Engineer: The target is the bacterial HTH-type transcriptional repressor CzrA.

Target sequence: MIEKMSSACSLAGMAGKKSPLTEGALELVARRFAVLSEPMRLRLIQALFDGEKNVTTLAEAAGGTQANISRHLQTLTEAHLLQRRKEGLQVFYSIADPSIFQLCELVCGSIEKRLAAQAEAFKKS

Starting minibinder: SREAARAELRRLLAPDQVVTEESADRMLRLMMRLADPPSAEYARQMHRAIRRRLALPPTERNREMIRGLQGALTIRFILRQ

A model of the two together, with the target as the first chain:
């Protein structure tokens, strides 16, 4: 309960609460955003929204080579955004952190709103 | 009416609502009534995501994943217009 209530607060939205993020916590947050700042990794995350997939299926869905996809999957796994499991000779990846679902919607929605407002402004000329 | 569909969808997506196969299917029908074409594809994907996780053991981790999906749907269909 307490963890979920604190996770509903933004990093800056609760100014003046108990304590600000430590320098170590800020570095972890910055690394999370750096990991997400790559379009291929975003495509892989979106391809995994509906369930686990192996590397071959992910390469097809995201449009990359298996070698390049494997590097990105490793980066996402080390950042705790994905998890992996072996089943026989195949490796499957899945979403590990459910907050990624909402994060993706918030960011994409904000960008879409800005682009729609720009398009509306140009039509009024 | 679209207002009635959004109100019902908001109720089904509430974080304290238990998601069942029946309520997940009702969510899809409501989302399809509210969606433009890109959102319709999204609704089908998210419905599959929920249904696949409902078929898994009802662990707290699987429930957390479903709540994450409910939150994303709330952002798309309730908070965004």
């Amino acid at each position: 309960m307490i963890e979920k209530m604190s996770s509903a607060c933004s990093l800056a939205g609760m100014a003046g609460k108990k304590s600000p993020l430590t320098e170590g916590a800020l570095e972890l947050v910055a690394r999370r955003f750096a990991v997400l700042s790559e379009p291929m990794r975003l495509r892989l995350i979106q391809a995994l929204f509906d369930g686990e997939k192996n590397v071959t299926t992910l390469a097809e869905a995201a449009g990359g080579t298996q070698a390049n996809i494997s590097r990105h999957l490793q980066t996402l796994t080390e950042a705790h955004l994905l998890q992996r499991r072996k089943e026989g000779l195949q490796v499957f990846y899945s979403i590990a952190d459910p907050s990624i679902f909402q994060l993706c919607e918030l960011v994409c929605g904000s960008i879409e709103k800005r682009l729609a407002a720009q398009a509306e402004a140009f039509k009024k000329s | 009416s679209r207002e009635a569909a959004r109100a019902e969808l908001r109720r089904l997506l509430a974080p304290d609502q238990v998601v069942t196969e029946e309520s997940a299917d009702r969510m899809l029908r409501l989302m399809m009534r509210l969606a433009d074409p890109p959102s319709a594809e999204y609704a089908r994907q998210m419905h599959r995501a929920i249904r696949r996780r409902l078929a898994l053991p009802p662990t707290e981790r699987n429930r957390e994943m479903i709540r994450g999906l409910q939150g994303a749907l709330t952002i798309r269909f309730i908070l965004r217009q």

Every structure and binding effect here is predicted rather than measured.

The first trial makes three swaps in binder helix 4: M65S, R67Y and A72W. M65 rests against target A96 and P98, A72 against target F101, and R67 has no steady partner. Does the variant gain or lose affinity?

Analyst: It is predicted to lose affinity, and no reliable binding arrangement emerges. Tryptophan may crowd target F101, but the three effects can't be separated. The starting design remains the current lead.

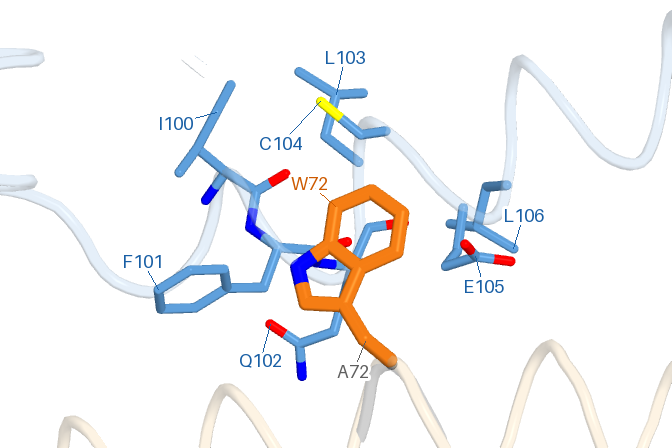
A72W overlaid on the earlier pose, with the old side chain gray, the new one orange, and target residues including F101 and E105 blue. Here and below, any dashes link polar atoms that lie close in one sampled model; a bond that most other predictions lack is treated as absent in the text.

Engineer: Binder R52, in helix 3, hydrogen-bonds to the backbone of target D50, while L69, in helix 4, contacts target F101. How would you describe the impact of R52F and L69Y, together with R67F?

Analyst: Negative, most likely. The modelled placement is uncertain. Phenylalanine can't make the side-chain hydrogen bond, and tyrosine may be too bulky, though no single swap can be blamed.

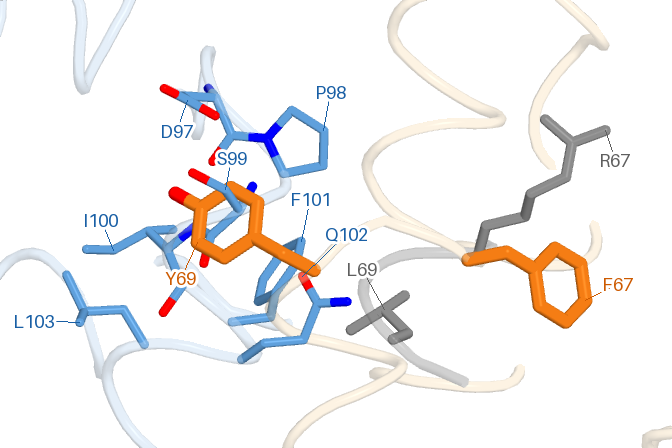
L69Y and R67F overlaid on the earlier pose, near target P98 and F101.

Engineer: Binder R76, in helix 4, lies against target E105 and forms a salt bridge with it. Imagine changing only that residue, with R76M. How would affinity compare?

Analyst: Predicted affinity is lower, with no dependable picture of the contacts. Methionine is long but uncharged, so the missing salt bridge is a plausible cause.

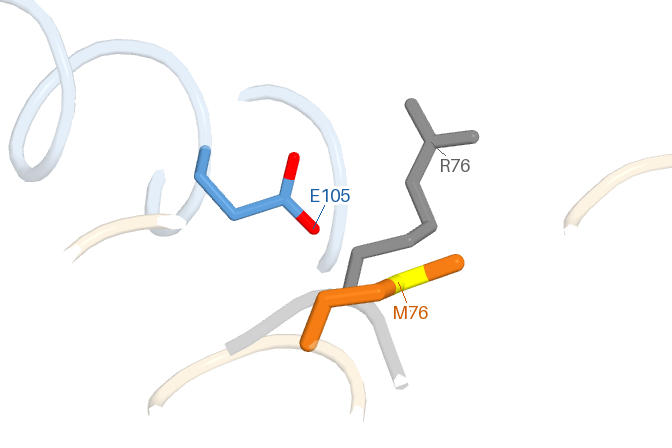
R76M beside target E105.

Engineer: Binder A49, in helix 3, sits against target D50. Would A49I bind better or worse than the current lead?

Analyst: Worse, by prediction. Its contacts are unresolved, but a branched side chain may not fit where the helix passes the target loop.

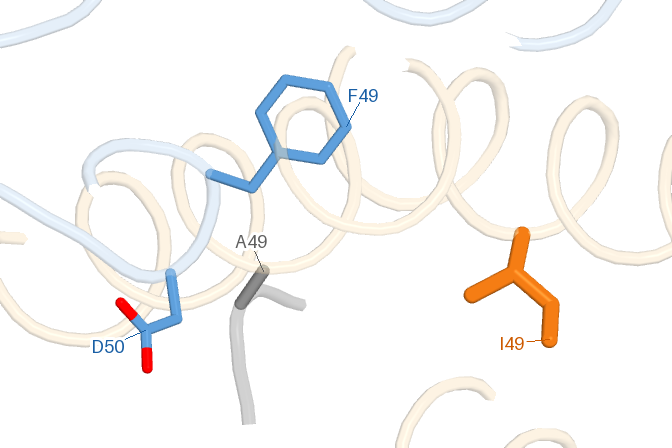
A49I overlaid on the earlier pose, near target F49 and D50.

Engineer: Tell me whether L69I alone, at the binder leucine touching target F101, gains or loses affinity.

Analyst: It gains predicted affinity and becomes the current lead. I69 still meets target F101, and binder M46 now contacts target F49. Branching closer to the backbone may seat the helices better while preserving the hydrophobic contact.

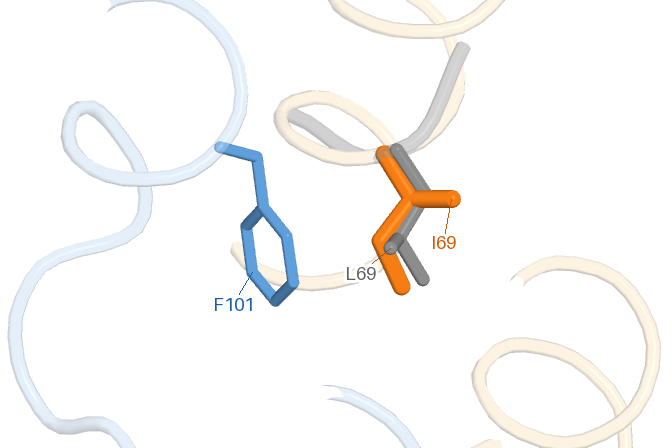
L69I beside target F101.

Engineer: In the current lead, R80 in helix 4 forms a salt bridge with target E112. What impact does R80K have?

Analyst: A negative one is expected. K80 pairs with target E105 instead. The charge is preserved, so arginine's longer reach and broader charged group probably matter.

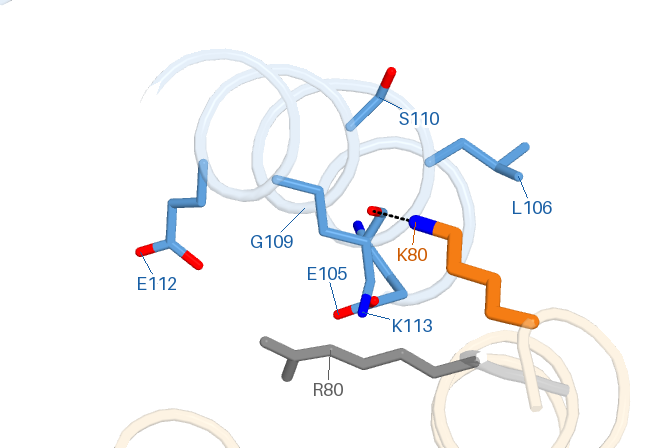
R80K with target residues including E105 and E112.

Engineer: Binder M65 now lies against target I95, A96 and P98. How would a version differing only by M65Q compare?

Analyst: Computed affinity is roughly unchanged, so the swap isn't kept. Q65 hydrogen-bonds to the backbone of target I95, while binder R61 loses its bond to the backbone of target A96. The new bond may offset that loss and the lost packing.

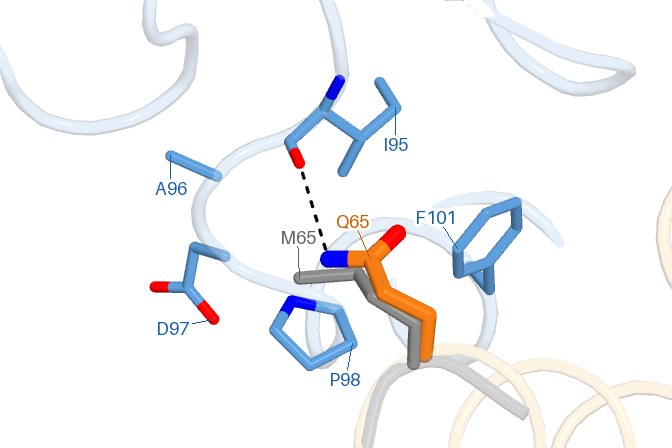
M65Q near target I95, A96 and P98.

Engineer: Would R76Y, replacing the binder arginine paired with target E105, bind better or worse?

Analyst: Far worse in the prediction, which settles on no clear complex. Neither tyrosine nor methionine offers a positive charge, suggesting that this position needs one against the glutamate.

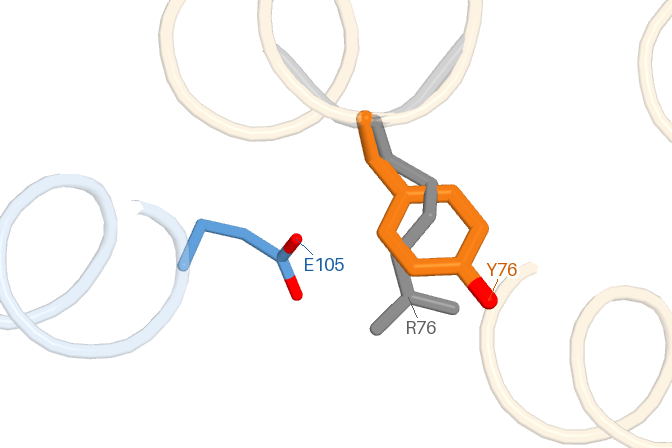
R76Y overlaid on the earlier pose, beside target E105.

Engineer: Take R52P, E64R and A72V together. Binder R52 now only grazes target D50 and G51, E64 in helix 4 brushes target P98, and A72 contacts target F101. Is affinity gained or lost?

Analyst: Lost, according to the prediction, and the new contacts are unclear. Proline could disrupt helix 3 and valine could crowd target F101, but neither effect is isolated.

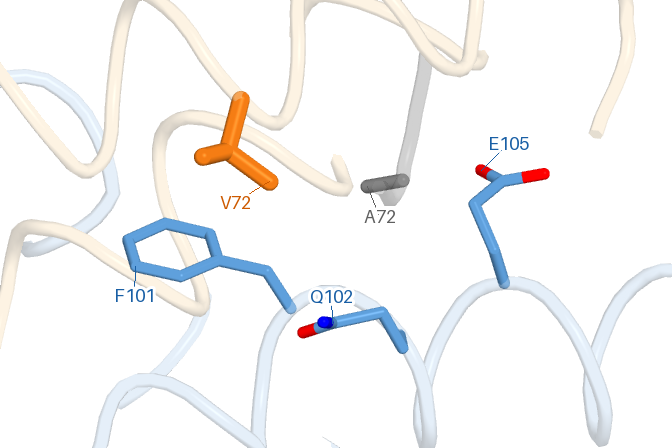
A72V overlaid on the earlier pose, near target F101, Q102 and E105.

Engineer: Binder Y42, in helix 3, leans on target E105 and hydrogen-bonds to it. How would you describe the impact of Y42F?

Analyst: Most likely negative. The modelled ring still touches E105, but the hydrogen bond goes, as does binder R53's bond to the backbone of target F49. The hydroxyl probably helps hold helix 3 in place.

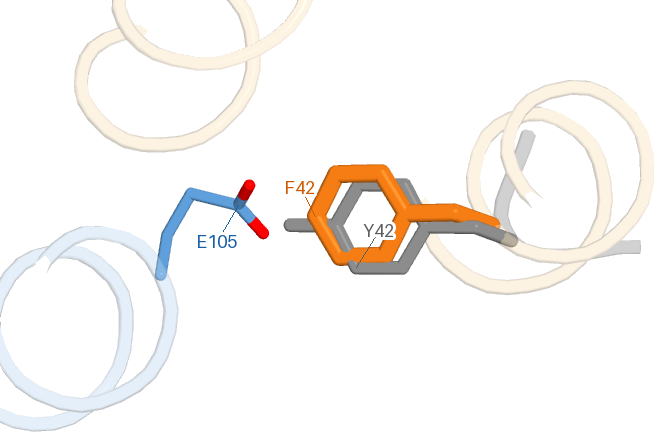
Y42F beside target E105.

Engineer: Imagine combining Q45L, L54T and M65I. In binder helix 3, Q45 bonds to the backbone of target Q46 and touches target F49, while L54 has no lasting target contact. Binder M65 meets target I95, A96 and P98. How would affinity compare?

Analyst: It is predicted to be far lower, with no trustworthy placement. Losing glutamine's hydrogen bond or adding a branch at position 65 could contribute, in unknown shares.

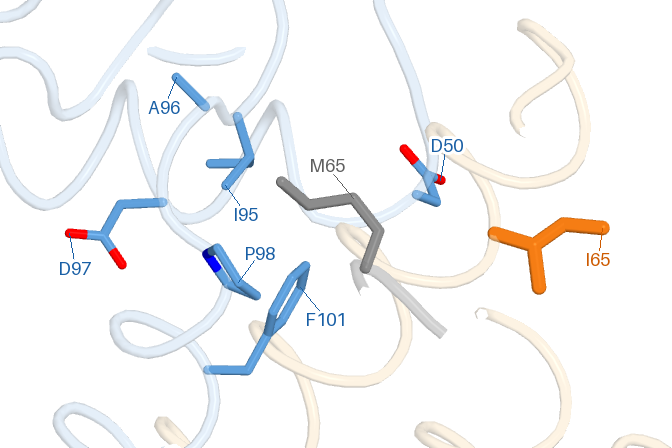
M65I overlaid on the earlier pose, near target I95, A96 and P98.

Engineer: Would A72T alone, at the binder alanine facing target F101, bind better or worse?

Analyst: Far worse, as computed, and the bound geometry is uncertain. The space beside that ring probably suits only a small nonpolar side chain, which also fits the trials containing tryptophan and valine.

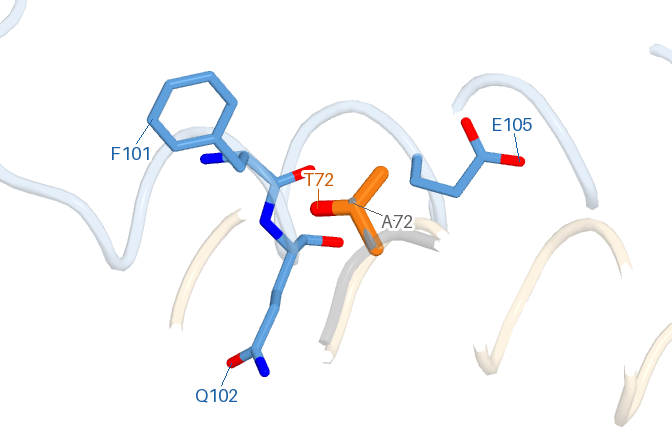
A72T near target F101, Q102 and E105.

Engineer: Binder I75, in helix 4, nestles against target Q102, E105 and L106. Does I75L gain or lose affinity?

Analyst: Neither; predicted affinity is about the same, and I75 stays. Leucine touches the same residues, so this patch seems to accept either hydrophobic shape.

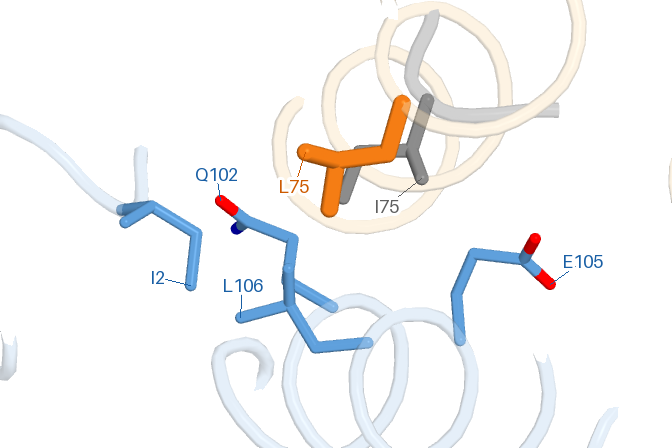
I75L near target Q102, E105 and L106.

Engineer: A49G removes the binder methyl group resting on target D50. What is the impact?

Analyst: Strongly positive in the prediction, making this the current lead. G49 only skims target F49 and D50, while binder Q45 gains contact with D50. Glycine usually costs helix stability, but here it may permit a closer approach, consistent with the larger isoleucine faring worse.

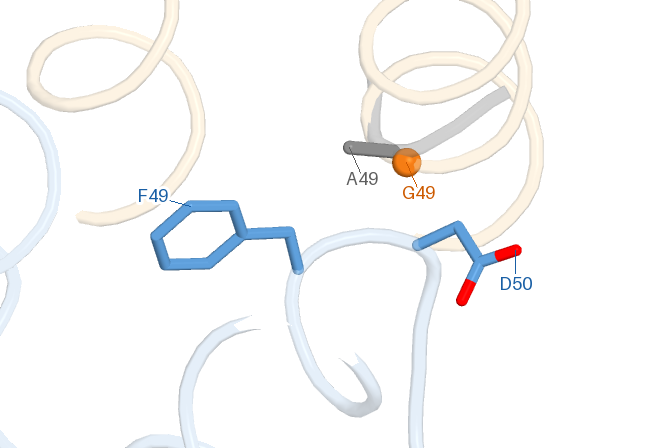
A49G beside target F49 and D50.

Engineer: Binder R52 now makes both a backbone hydrogen bond and a salt bridge to target D50, though it lies near the target's positive K53. With R52K as the only change, how would affinity compare?

Analyst: Expected affinity is lower. Lysine makes only glancing contact with target D50, G51 and E52, losing both bonds. Positive charge alone apparently isn't enough.

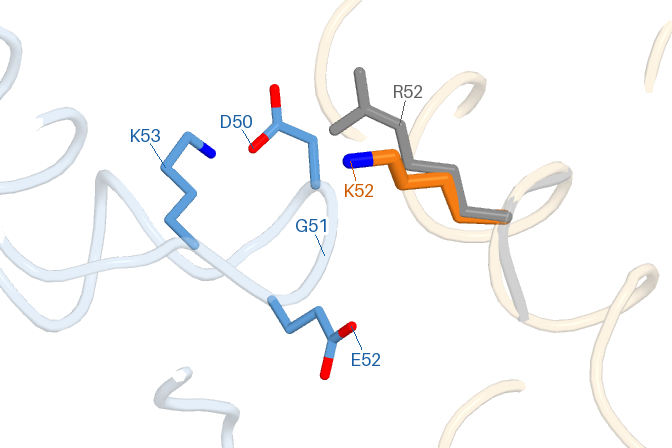
R52K near target D50, G51, E52 and K53.

Engineer: Consider Q17R, R52N and R61H. Binder Q17 sits in a loop without a steady target partner, R52 holds target D50, and R61 in helix 4 bonds to the backbone of target A96. Better or worse?

Analyst: Better, by prediction, and all three enter the current lead. N52 keeps the bond to target D50's backbone, H61 hydrogen-bonds to target Q83 and rests on A96, and R17 stays unengaged. Binder Y42 loses its packing against target E105. Neutral asparagine gives up the salt bridge but may avoid repulsion from target K53, and histidine's contacts may help, though none can be credited alone.

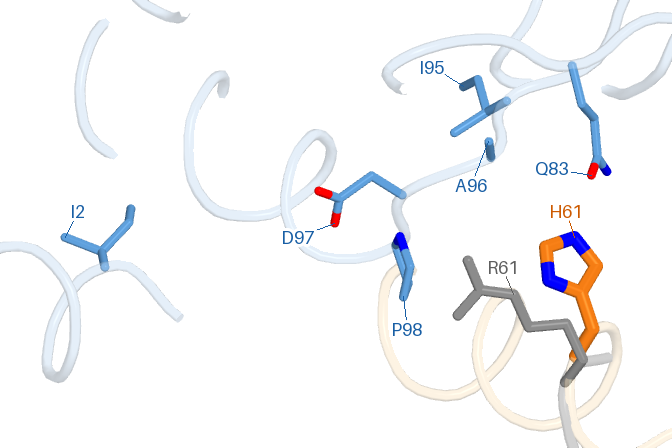
R61H with target residues including Q83 and A96.

Engineer: Binder G68, in helix 4, scarcely reaches target P98, F101 and Q102. Does G68A gain or lose affinity?

Analyst: Neither; modelled affinity is about unchanged, so G68 stays. Alanine settles against target P98 and F101, and binder Y42 regains its packing with target E105. The contacts don't explain why no benefit follows.

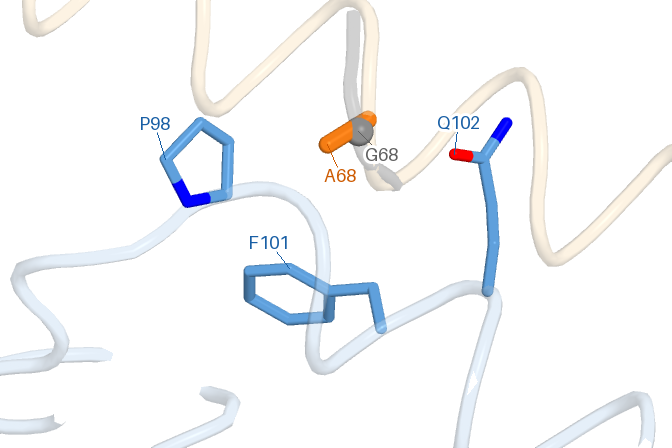
G68A near target P98, F101 and Q102.

Engineer: Which design ranks best overall?

Analyst: The one carrying Q17R, A49G, R52N, R61H and L69I. It is predicted to bind far better than the start, with a confidently modelled interface.

Its sequence: SREAARAELRRLLAPDRVVTEESADRMLRLMMRLADPPSAEYARQMHRGIRNRLALPPTEHNREMIRGIQGALTIRFILRQ

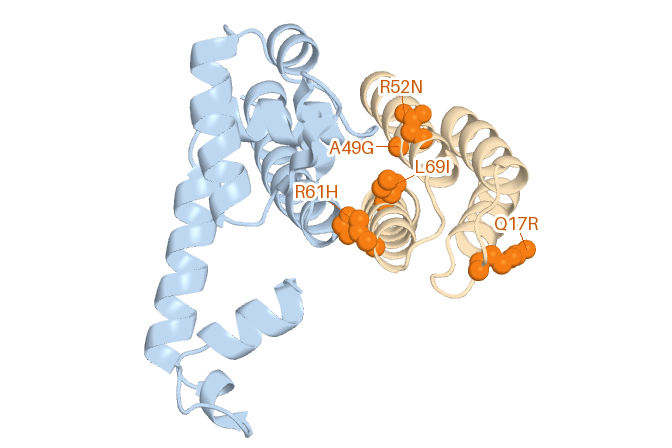
The whole final complex, with the target pale blue, the binder pale orange and side chains differing from the start as orange spheres.

Engineer: What does this target want from a binder?

Analyst: The predictions favor an interface carried by binder helices 3 and 4. Helix 3 hydrogen-bonds to the target backbone through Q45, N52 and R53, while M46 meets target F49 and R48 pairs with target D50. Glycine does best at binder position 49, and at 52 the hydrogen bond seems more important than charge.

On helix 4, they favor isoleucine at 69 and alanine at 72 against target F101, and either isoleucine or leucine at 75. Position 65 accepts methionine or glutamine, and 68 glycine or alanine. Histidine at 61 reaches target Q83, though it is supported only in combination. The target's acidic E105 and E112 are best served by binder arginines at 76 and 80, with the Y42 hydroxyl also bonding to E105.

The predictions argue against adding bulk at binder positions 49 or 72, removing the charge at 76 or the hydroxyl at 42, and treating lysine as a substitute for arginine at 52 or 80.